Student: The target is a putative bacterial GTPase-activating protein, and the binder is a nanobody, numbered sequentially along its chain.

Target: MPFKSVLLELVGSVPGATGAIIADWEGEAVDQVGPMDDYDLRLVGAHKGIILGNLRAMLDRIGEDDLQEVVISTRDTQTLVVPITADYFLVLTGCRRQLLGKARFALQRCVGILKQEIA

Starting nanobody: QVQLVESGGGLVQAGGSLRLSCAASGFTISKYYLYWYRQAPGKEREWVAAIDLDDDATRYADSVKGRFTISRDNAKNTVYLQMNSLKPEDTAVYYCNVVGPSRGREVLDYWGQGTQVTVSA

Predicted starting complex, target first:
Amino acid sequence: MPFKSVLLELVGSVPGATGAIIADWEGEAVDQVGPMDDYDLRLVGAHKGIILGNLRAMLDRIGEDDLQEVVISTRDTQTLVVPITADYFLVLTGCRRQLLGKARFALQRCVGILKQEIA
Amino acid sequence: QVQLVESGGGLVQAGGSLRLSCAASGFTISKYYLYWYRQAPGKEREWVAAIDLDDDATRYADSVKGRFTISRDNAKNTVYLQMNSLKPEDTAVYYCNVVGPSRGREVLDYWGQGTQVTVSA
Repeated sequence: MPFKSVLLELVGSVPGATGAIIADWEGEAVDQVGPMDDYDLRLVGAHKGIILGNLRAMLDRIGEDDLQEVVISTRDTQTLVVPITADYFLVLTGCRRQLLGKARFALQRCVGILKQEIA
Repeated sequence: QVQLVESGGGLVQAGGSLRLSCAASGFTISKYYLYWYRQAPGKEREWVAAIDLDDDATRYADSVKGRFTISRDNAKNTVYLQMNSLKPEDTAVYYCNVVGPSRGREVLDYWGQGTQVTVSA
């Protein structure tokens, strides 16, 4: 799959990022890049797929608009999860809190490119 | 023990070419992501180019696409940035960055000291 080059740009554009992964609804990795170990990054993708699916189901039940972004903040890191299409999502992990705006901008650009490549 | 040393910078006329080198010692670059960044005076450091672990993916910033080429020579433990059709806007300090998969307690995220590229009109 020719998505690694787009993920290289994403990770390179966000200082401190530990990984980027494109995954499907069930958390199966489509492609991934970053310093995080491949096994650990696939586990991150799988867990975020489950979370994203539950959030989409909840929003559908209450008649809310489509999910745009999930930010998971821990003491040391931020993880951003954004849908690409109905079937795929993008995870960026290891982001620092003070760089969240930069991460969002880079993610938005990356999602735009990936939508055209996947569609 | 671990070092990254950039070289190949200098003064060049617009339209000219330079090849930057980043020689690594103390580790092998074949297992790592390789990046080039640059920082112009008064601006934030920006990403320029990247190549993945296996050399099967490269990516370039829009401002340099088609003019710059990143490559790796594992035998020489060196990463290169070939810069063609240089413009005054390419004037900056160029930095090599090597990033390894994090395992255990050590994460290899090393930067060189930079090499100056100046492009005159």

How does it sit?

Tutor: All structures and binding effects here come from computed models of the complex, not measurements. The nanobody's Y35, Y37, W47 and CDR2 lie along the target helix spanning K4 to G12. Its Y33 and CDR3 meet the target around G34 and P35, while its E44 and D62 pair with target K102 and R109.

Student: What does G100A+R103K do in CDR3? G100 grazes target P35, and R103 has no steady partner.

Tutor: It is expected to hurt badly, leaving no reliable pose. The loop may need glycine's flexibility, but either substitution could be responsible.

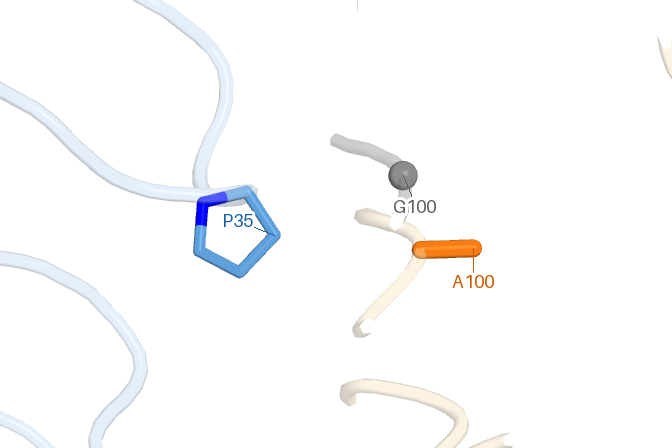
G100A beside target P35, with old side chains gray, new ones orange and target residues blue. Throughout, dashed lines are the polar contacts of just the one model drawn; the text follows the consensus of the predictions, so the two can differ.

Student: And I51S+P101S? I51 in CDR2 brushes target L8, and P101 in CDR3 brushes target P35 and M36.

Tutor: Predicted affinity increases, and this variant becomes the parent. S51 still hardly touches the target, while S101 rests on target P35. Removing proline may let the loop settle, though neither substitution is tested alone.

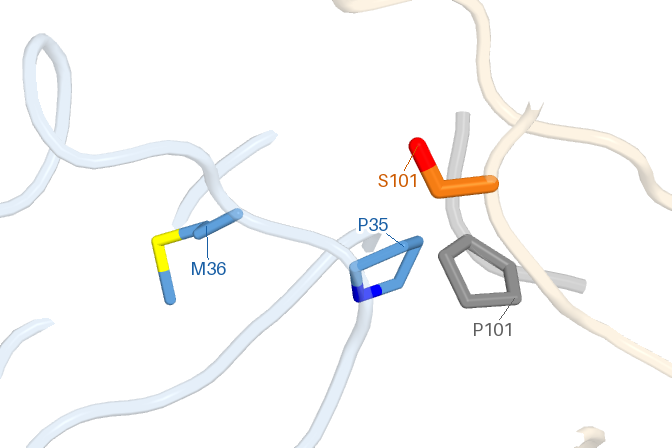
P101S with target P35 and M36.

Student: What about D52S? This CDR2 aspartate lies against target K4 and L8.

Tutor: The modelled interaction gets stronger, so this is the new parent. S52 keeps target L8, D56 gains a salt bridge to target K4, and Y33 reaches target P35. A small neutral residue probably suits the leucine better than a charge does.

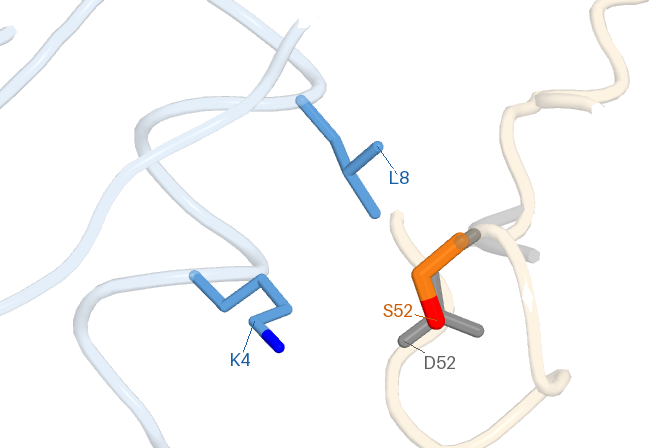
D52S with target K4 and L8.

Student: A57 in CDR2 sits against target K4 and S5. How does A57H fare?

Tutor: Predicted affinity decreases sharply. H57 touches only target K4, and although S101 gains target M36, S52 leaves target L8 and the D56 salt bridge breaks. The ring probably crowds CDR2 off the helix.

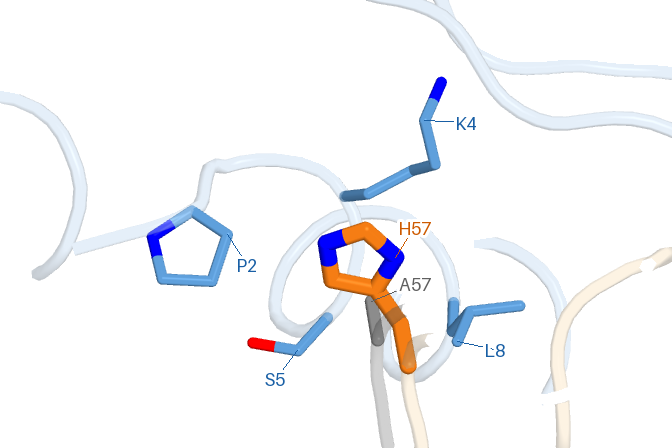
A57H with target P2, K4, S5 and L8.

Student: And D56G, at the CDR2 aspartate paired with target K4?

Tutor: The modelled interaction gets much weaker. G56 has no steady contact, and Y37 stops packing on target G12. Since D55 takes over the salt bridge, a loosened loop may matter more than the missing charge.

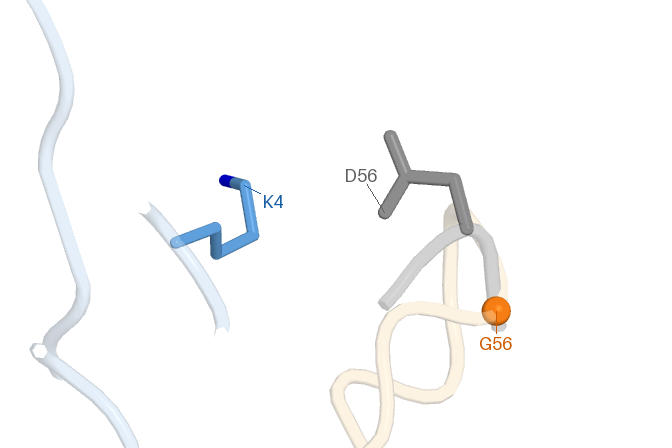
D56G beside target K4.

Student: What happens with Y35E+G100Y? Y35 in CDR1 covers target G12 and hydrogen-bonds to the backbone of target L8; G100 grazes target P35.

Tutor: This is expected to hurt greatly, and no trustworthy pose emerges. Burying a charge against the helix could be costly, as could replacing the glycine with a bulky ring.

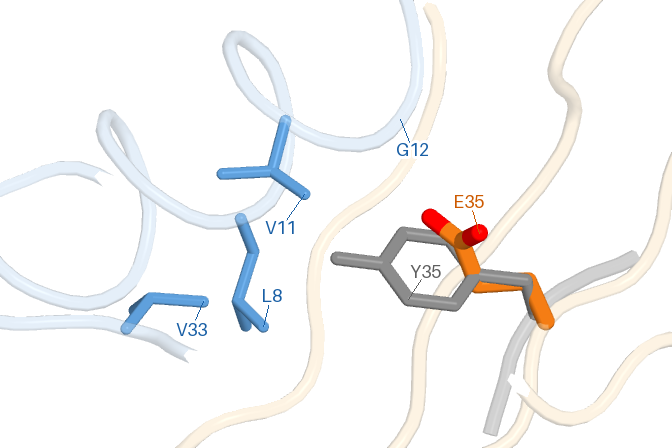
Y35E laid onto the parent's pose, with target L8, V11, G12 and V33.

Student: R105 in CDR3 forms a salt bridge with target D40. What does R105W do?

Tutor: Predicted affinity decreases. W105 lies against target M36, D40 and V44, but that packing apparently cannot replace the charge pair.

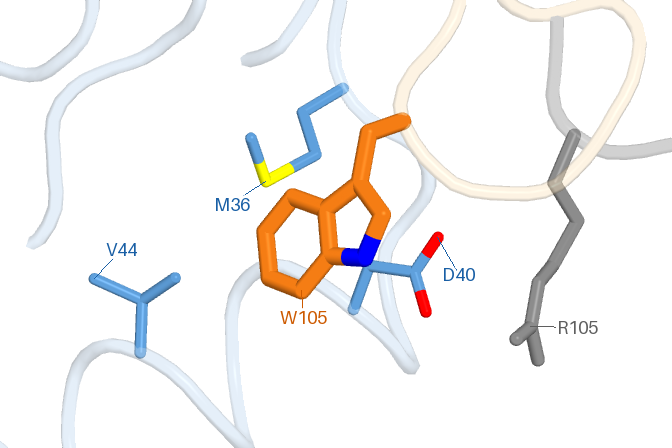
R105W with target M36, D40 and V44, the parent laid onto the variant's pose.

Student: How about S51G+S101R? In the parent, S51 skims target L8, and S101 skims target P35, M36 and D37.

Tutor: The modelled interaction gets weaker. Yet R101 packs on target P35 and M36, hydrogen-bonds to that proline's backbone and pairs with target D37, while G51 stays marginal. These contacts don't explain the decline; glycine may destabilize CDR2.

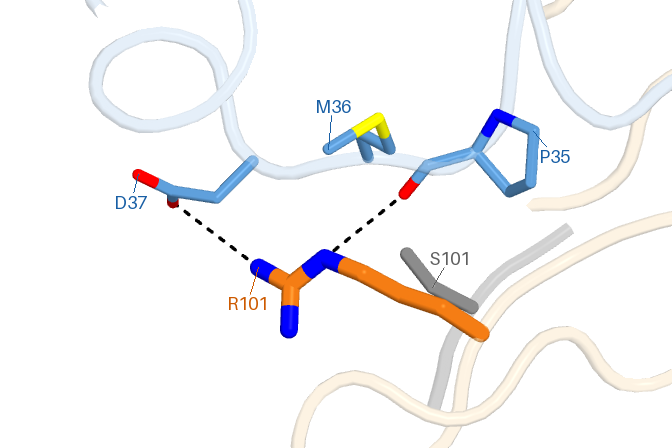
S101R with target P35, M36 and D37.

Student: And S51M, at that same serine near target L8?

Tutor: It is expected to hurt. M51 also hardly meets the target, but D56 loses its salt bridge as D55 moves against target K4. The long side chain may reshape CDR2.

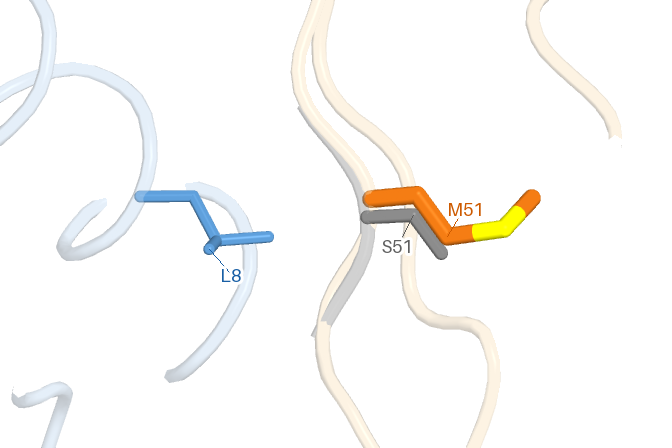
S51M near target L8.

Student: V99 in CDR3 rests on target P35. What comes of V99Q?

Tutor: Predicted affinity increases, making this variant the parent. Q99 still rests on target P35, while Y33 loses that contact, so the contacts offer no clear reason for the gain.

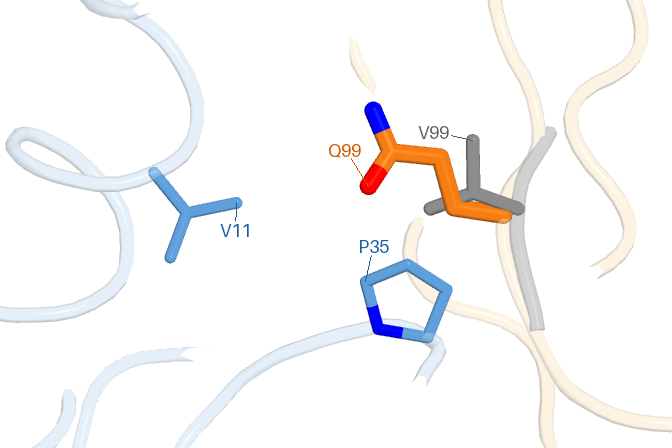
V99Q with target V11 and P35.

Student: What about Y35F? The tyrosine covers target G12, and its hydroxyl bonds to the backbone of target L8.

Tutor: Predicted affinity is essentially unchanged, and the parent stays. F35 loses the hydrogen bond but still covers target G12, suggesting that the ring matters more than the hydroxyl.

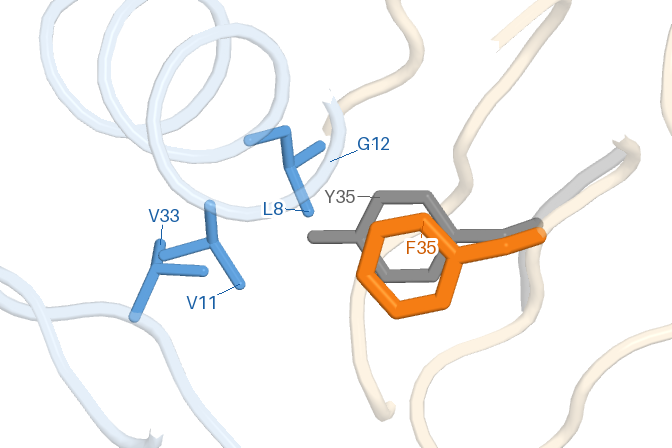
Y35F with target L8, V11, G12 and V33.

Student: And Y33T+S52Q? Y33 in CDR1 packs on target L8, V33 and G34, hydrogen-bonding to that glycine's backbone. S52 also touches target L8.

Tutor: The modelled interaction gets far weaker, with no dependable pose. Threonine probably cannot span the tyrosine's contacts, and glutamine may crowd the leucine, but their effects can't be separated.

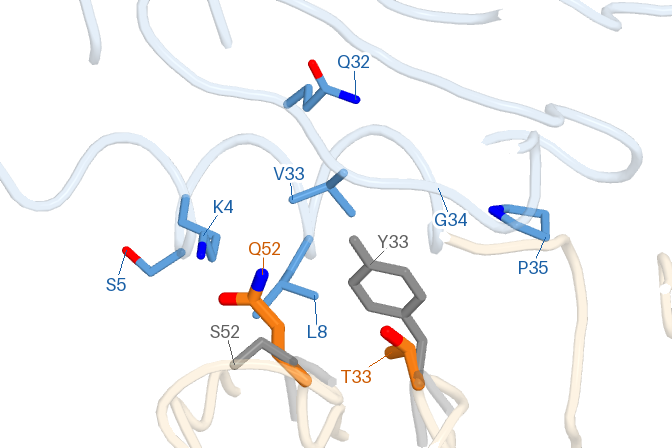
Y33T+S52Q laid onto the parent's pose, with target K4, S5, L8 and Q32 through P35.

Student: How does S51V compare, given the serine's faint contact with target L8?

Tutor: The modelled interaction holds about level, so serine stays. V51 remains peripheral, although D56 now packs on target K4 and R105 pairs with target D37. A compact residue seems easier to accommodate here than methionine.

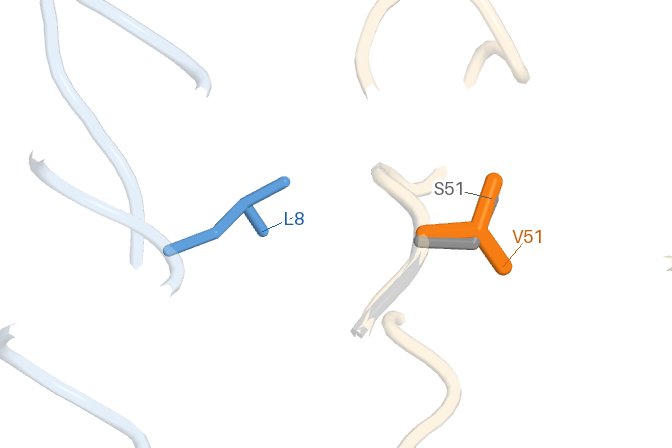
S51V near target L8.

Student: What of Q99L+R105G? Q99 rests on target P35, while R105 touches target D37 and pairs with target D40.

Tutor: Predicted affinity decreases. L99 only brushes target V11 and P35, and G105 has no steady partner, though Y35 gains packing on target L8. Losing the salt bridge is a plausible cause, as with R105W, but the leucine may contribute.

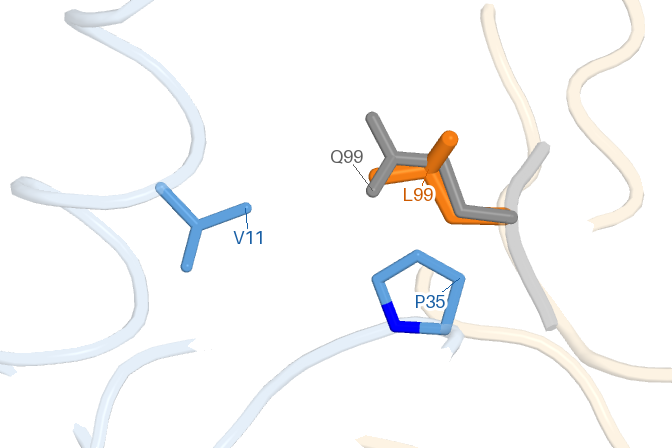
Q99L with target V11 and P35.

Student: And Y33W+V107L? Y33 spans target L8, V33 and G34, and V107 in CDR3 lies on target T18 and P35.

Tutor: The pair is expected to hurt severely, yielding no convincing pose. Both side chains grow, so either might overfill its space, and tryptophan also lacks tyrosine's hydroxyl.

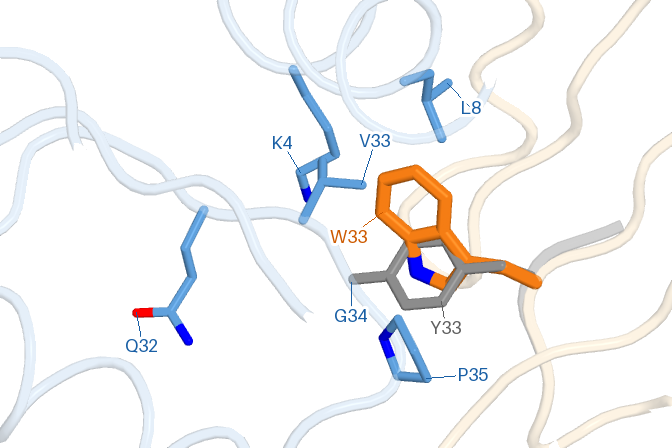
Y33W laid onto the parent's pose, with target K4, L8 and Q32 through P35.

Student: What does D56K+R59N do in CDR2? D56 pairs with target K4. R59 lies over target S5, V6, L8 and E9, hydrogen-bonding to the serine and pairing with the glutamate.

Tutor: Predicted affinity barely moves, and the parent is kept. K56 has no steady contact, and N59 retains only target S5, bonding to its backbone. S52 also leaves target L8, and A57 leaves target S5. The contacts don't explain this tolerance, but neither salt bridge appears essential.

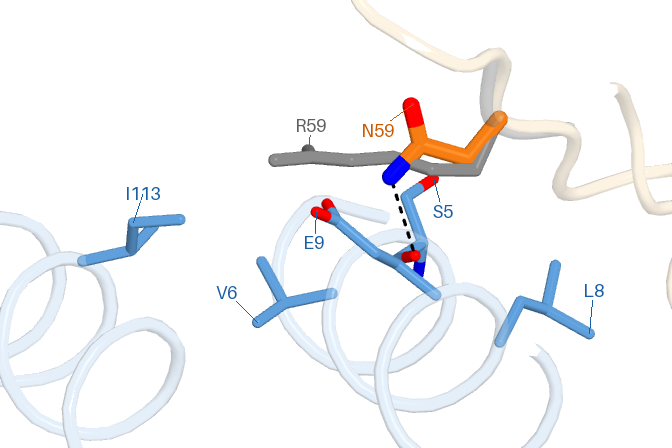
R59N with target S5, V6, L8, E9 and I113.

Student: How about Y33F+S51K? Y33 packs on target L8, V33 and G34 and bonds to that glycine's backbone; S51 grazes target L8.

Tutor: Predicted affinity decreases steeply, and the pose becomes uncertain. Phenylalanine cannot make that hydrogen bond, but the long lysine may also disturb CDR2, so the hydroxyl's role remains unproven.

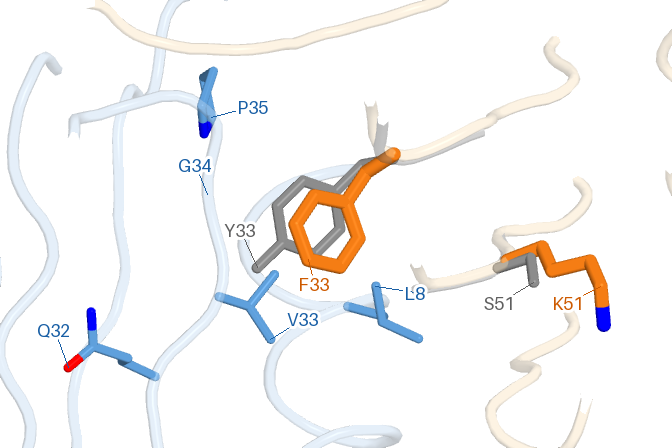
Y33F+S51K laid onto the parent's pose, with target L8 and Q32 through P35.

Student: And Y33V alone, with the same tyrosine contacts at stake?

Tutor: The modelled interaction gets much weaker, with no credible pose. This variant isolates the position, and suggests that the binder needs tyrosine's reach from the target's helix to its G34.

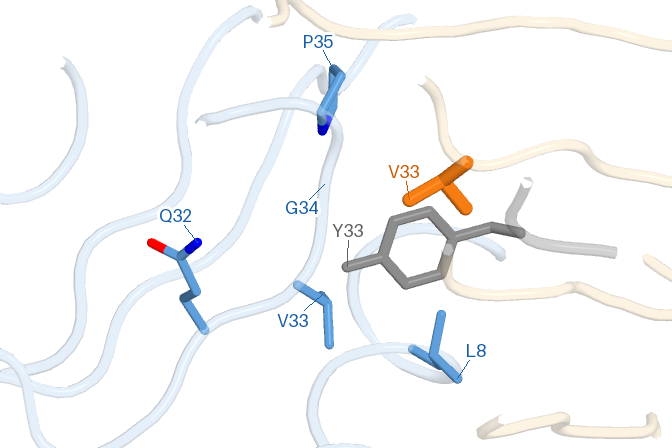
Y33V with target L8 and Q32 through P35.

Student: Which design comes out best?

Tutor: The parent carrying I51S+D52S+V99Q+P101S. Its predicted affinity is far above the start's, and its modelled interface is confident, with S101 and target P35 joined by a backbone hydrogen bond.

Final nanobody: QVQLVESGGGLVQAGGSLRLSCAASGFTISKYYLYWYRQAPGKEREWVAASSLDDDATRYADSVKGRFTISRDNAKNTVYLQMNSLKPEDTAVYYCNVQGSSRGREVLDYWGQGTQVTVSA

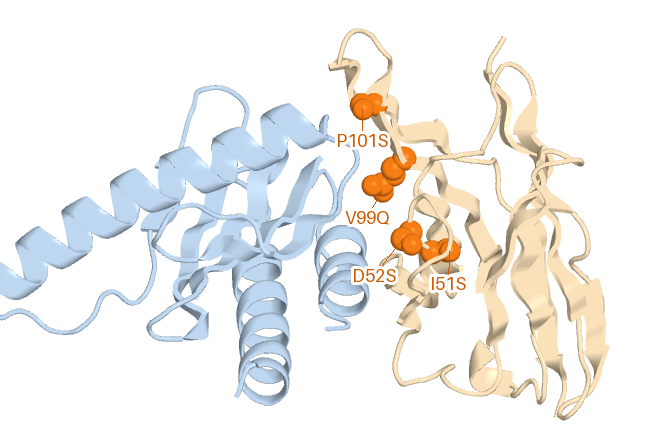
The final complex, target pale blue and binder pale orange, with side chains that differ from the start as orange spheres.

Student: So what does this target want from a binder?

Tutor: The predictions favor tyrosine at binder position 33, spanning target L8, V33 and G34, and an aromatic ring at 35 over target G12, flanked by the binder's Y37 and W47. Along the helix they favor small residues: serine at binder 52, alanine at 57, and serine or valine at 51. In CDR3 they favor Q99 and S101 beside target P35, and R105 facing target D40. G100 is prudent to keep, though it is never changed alone.

They disfavor replacing the binder's Y33, adding bulk at 57, a long side chain at 51, glycine at 56 and losing the arginine at 105. Extra contacts alone are a poor guide, and the CDR2 salt bridges to target K4 and E9 look negotiable.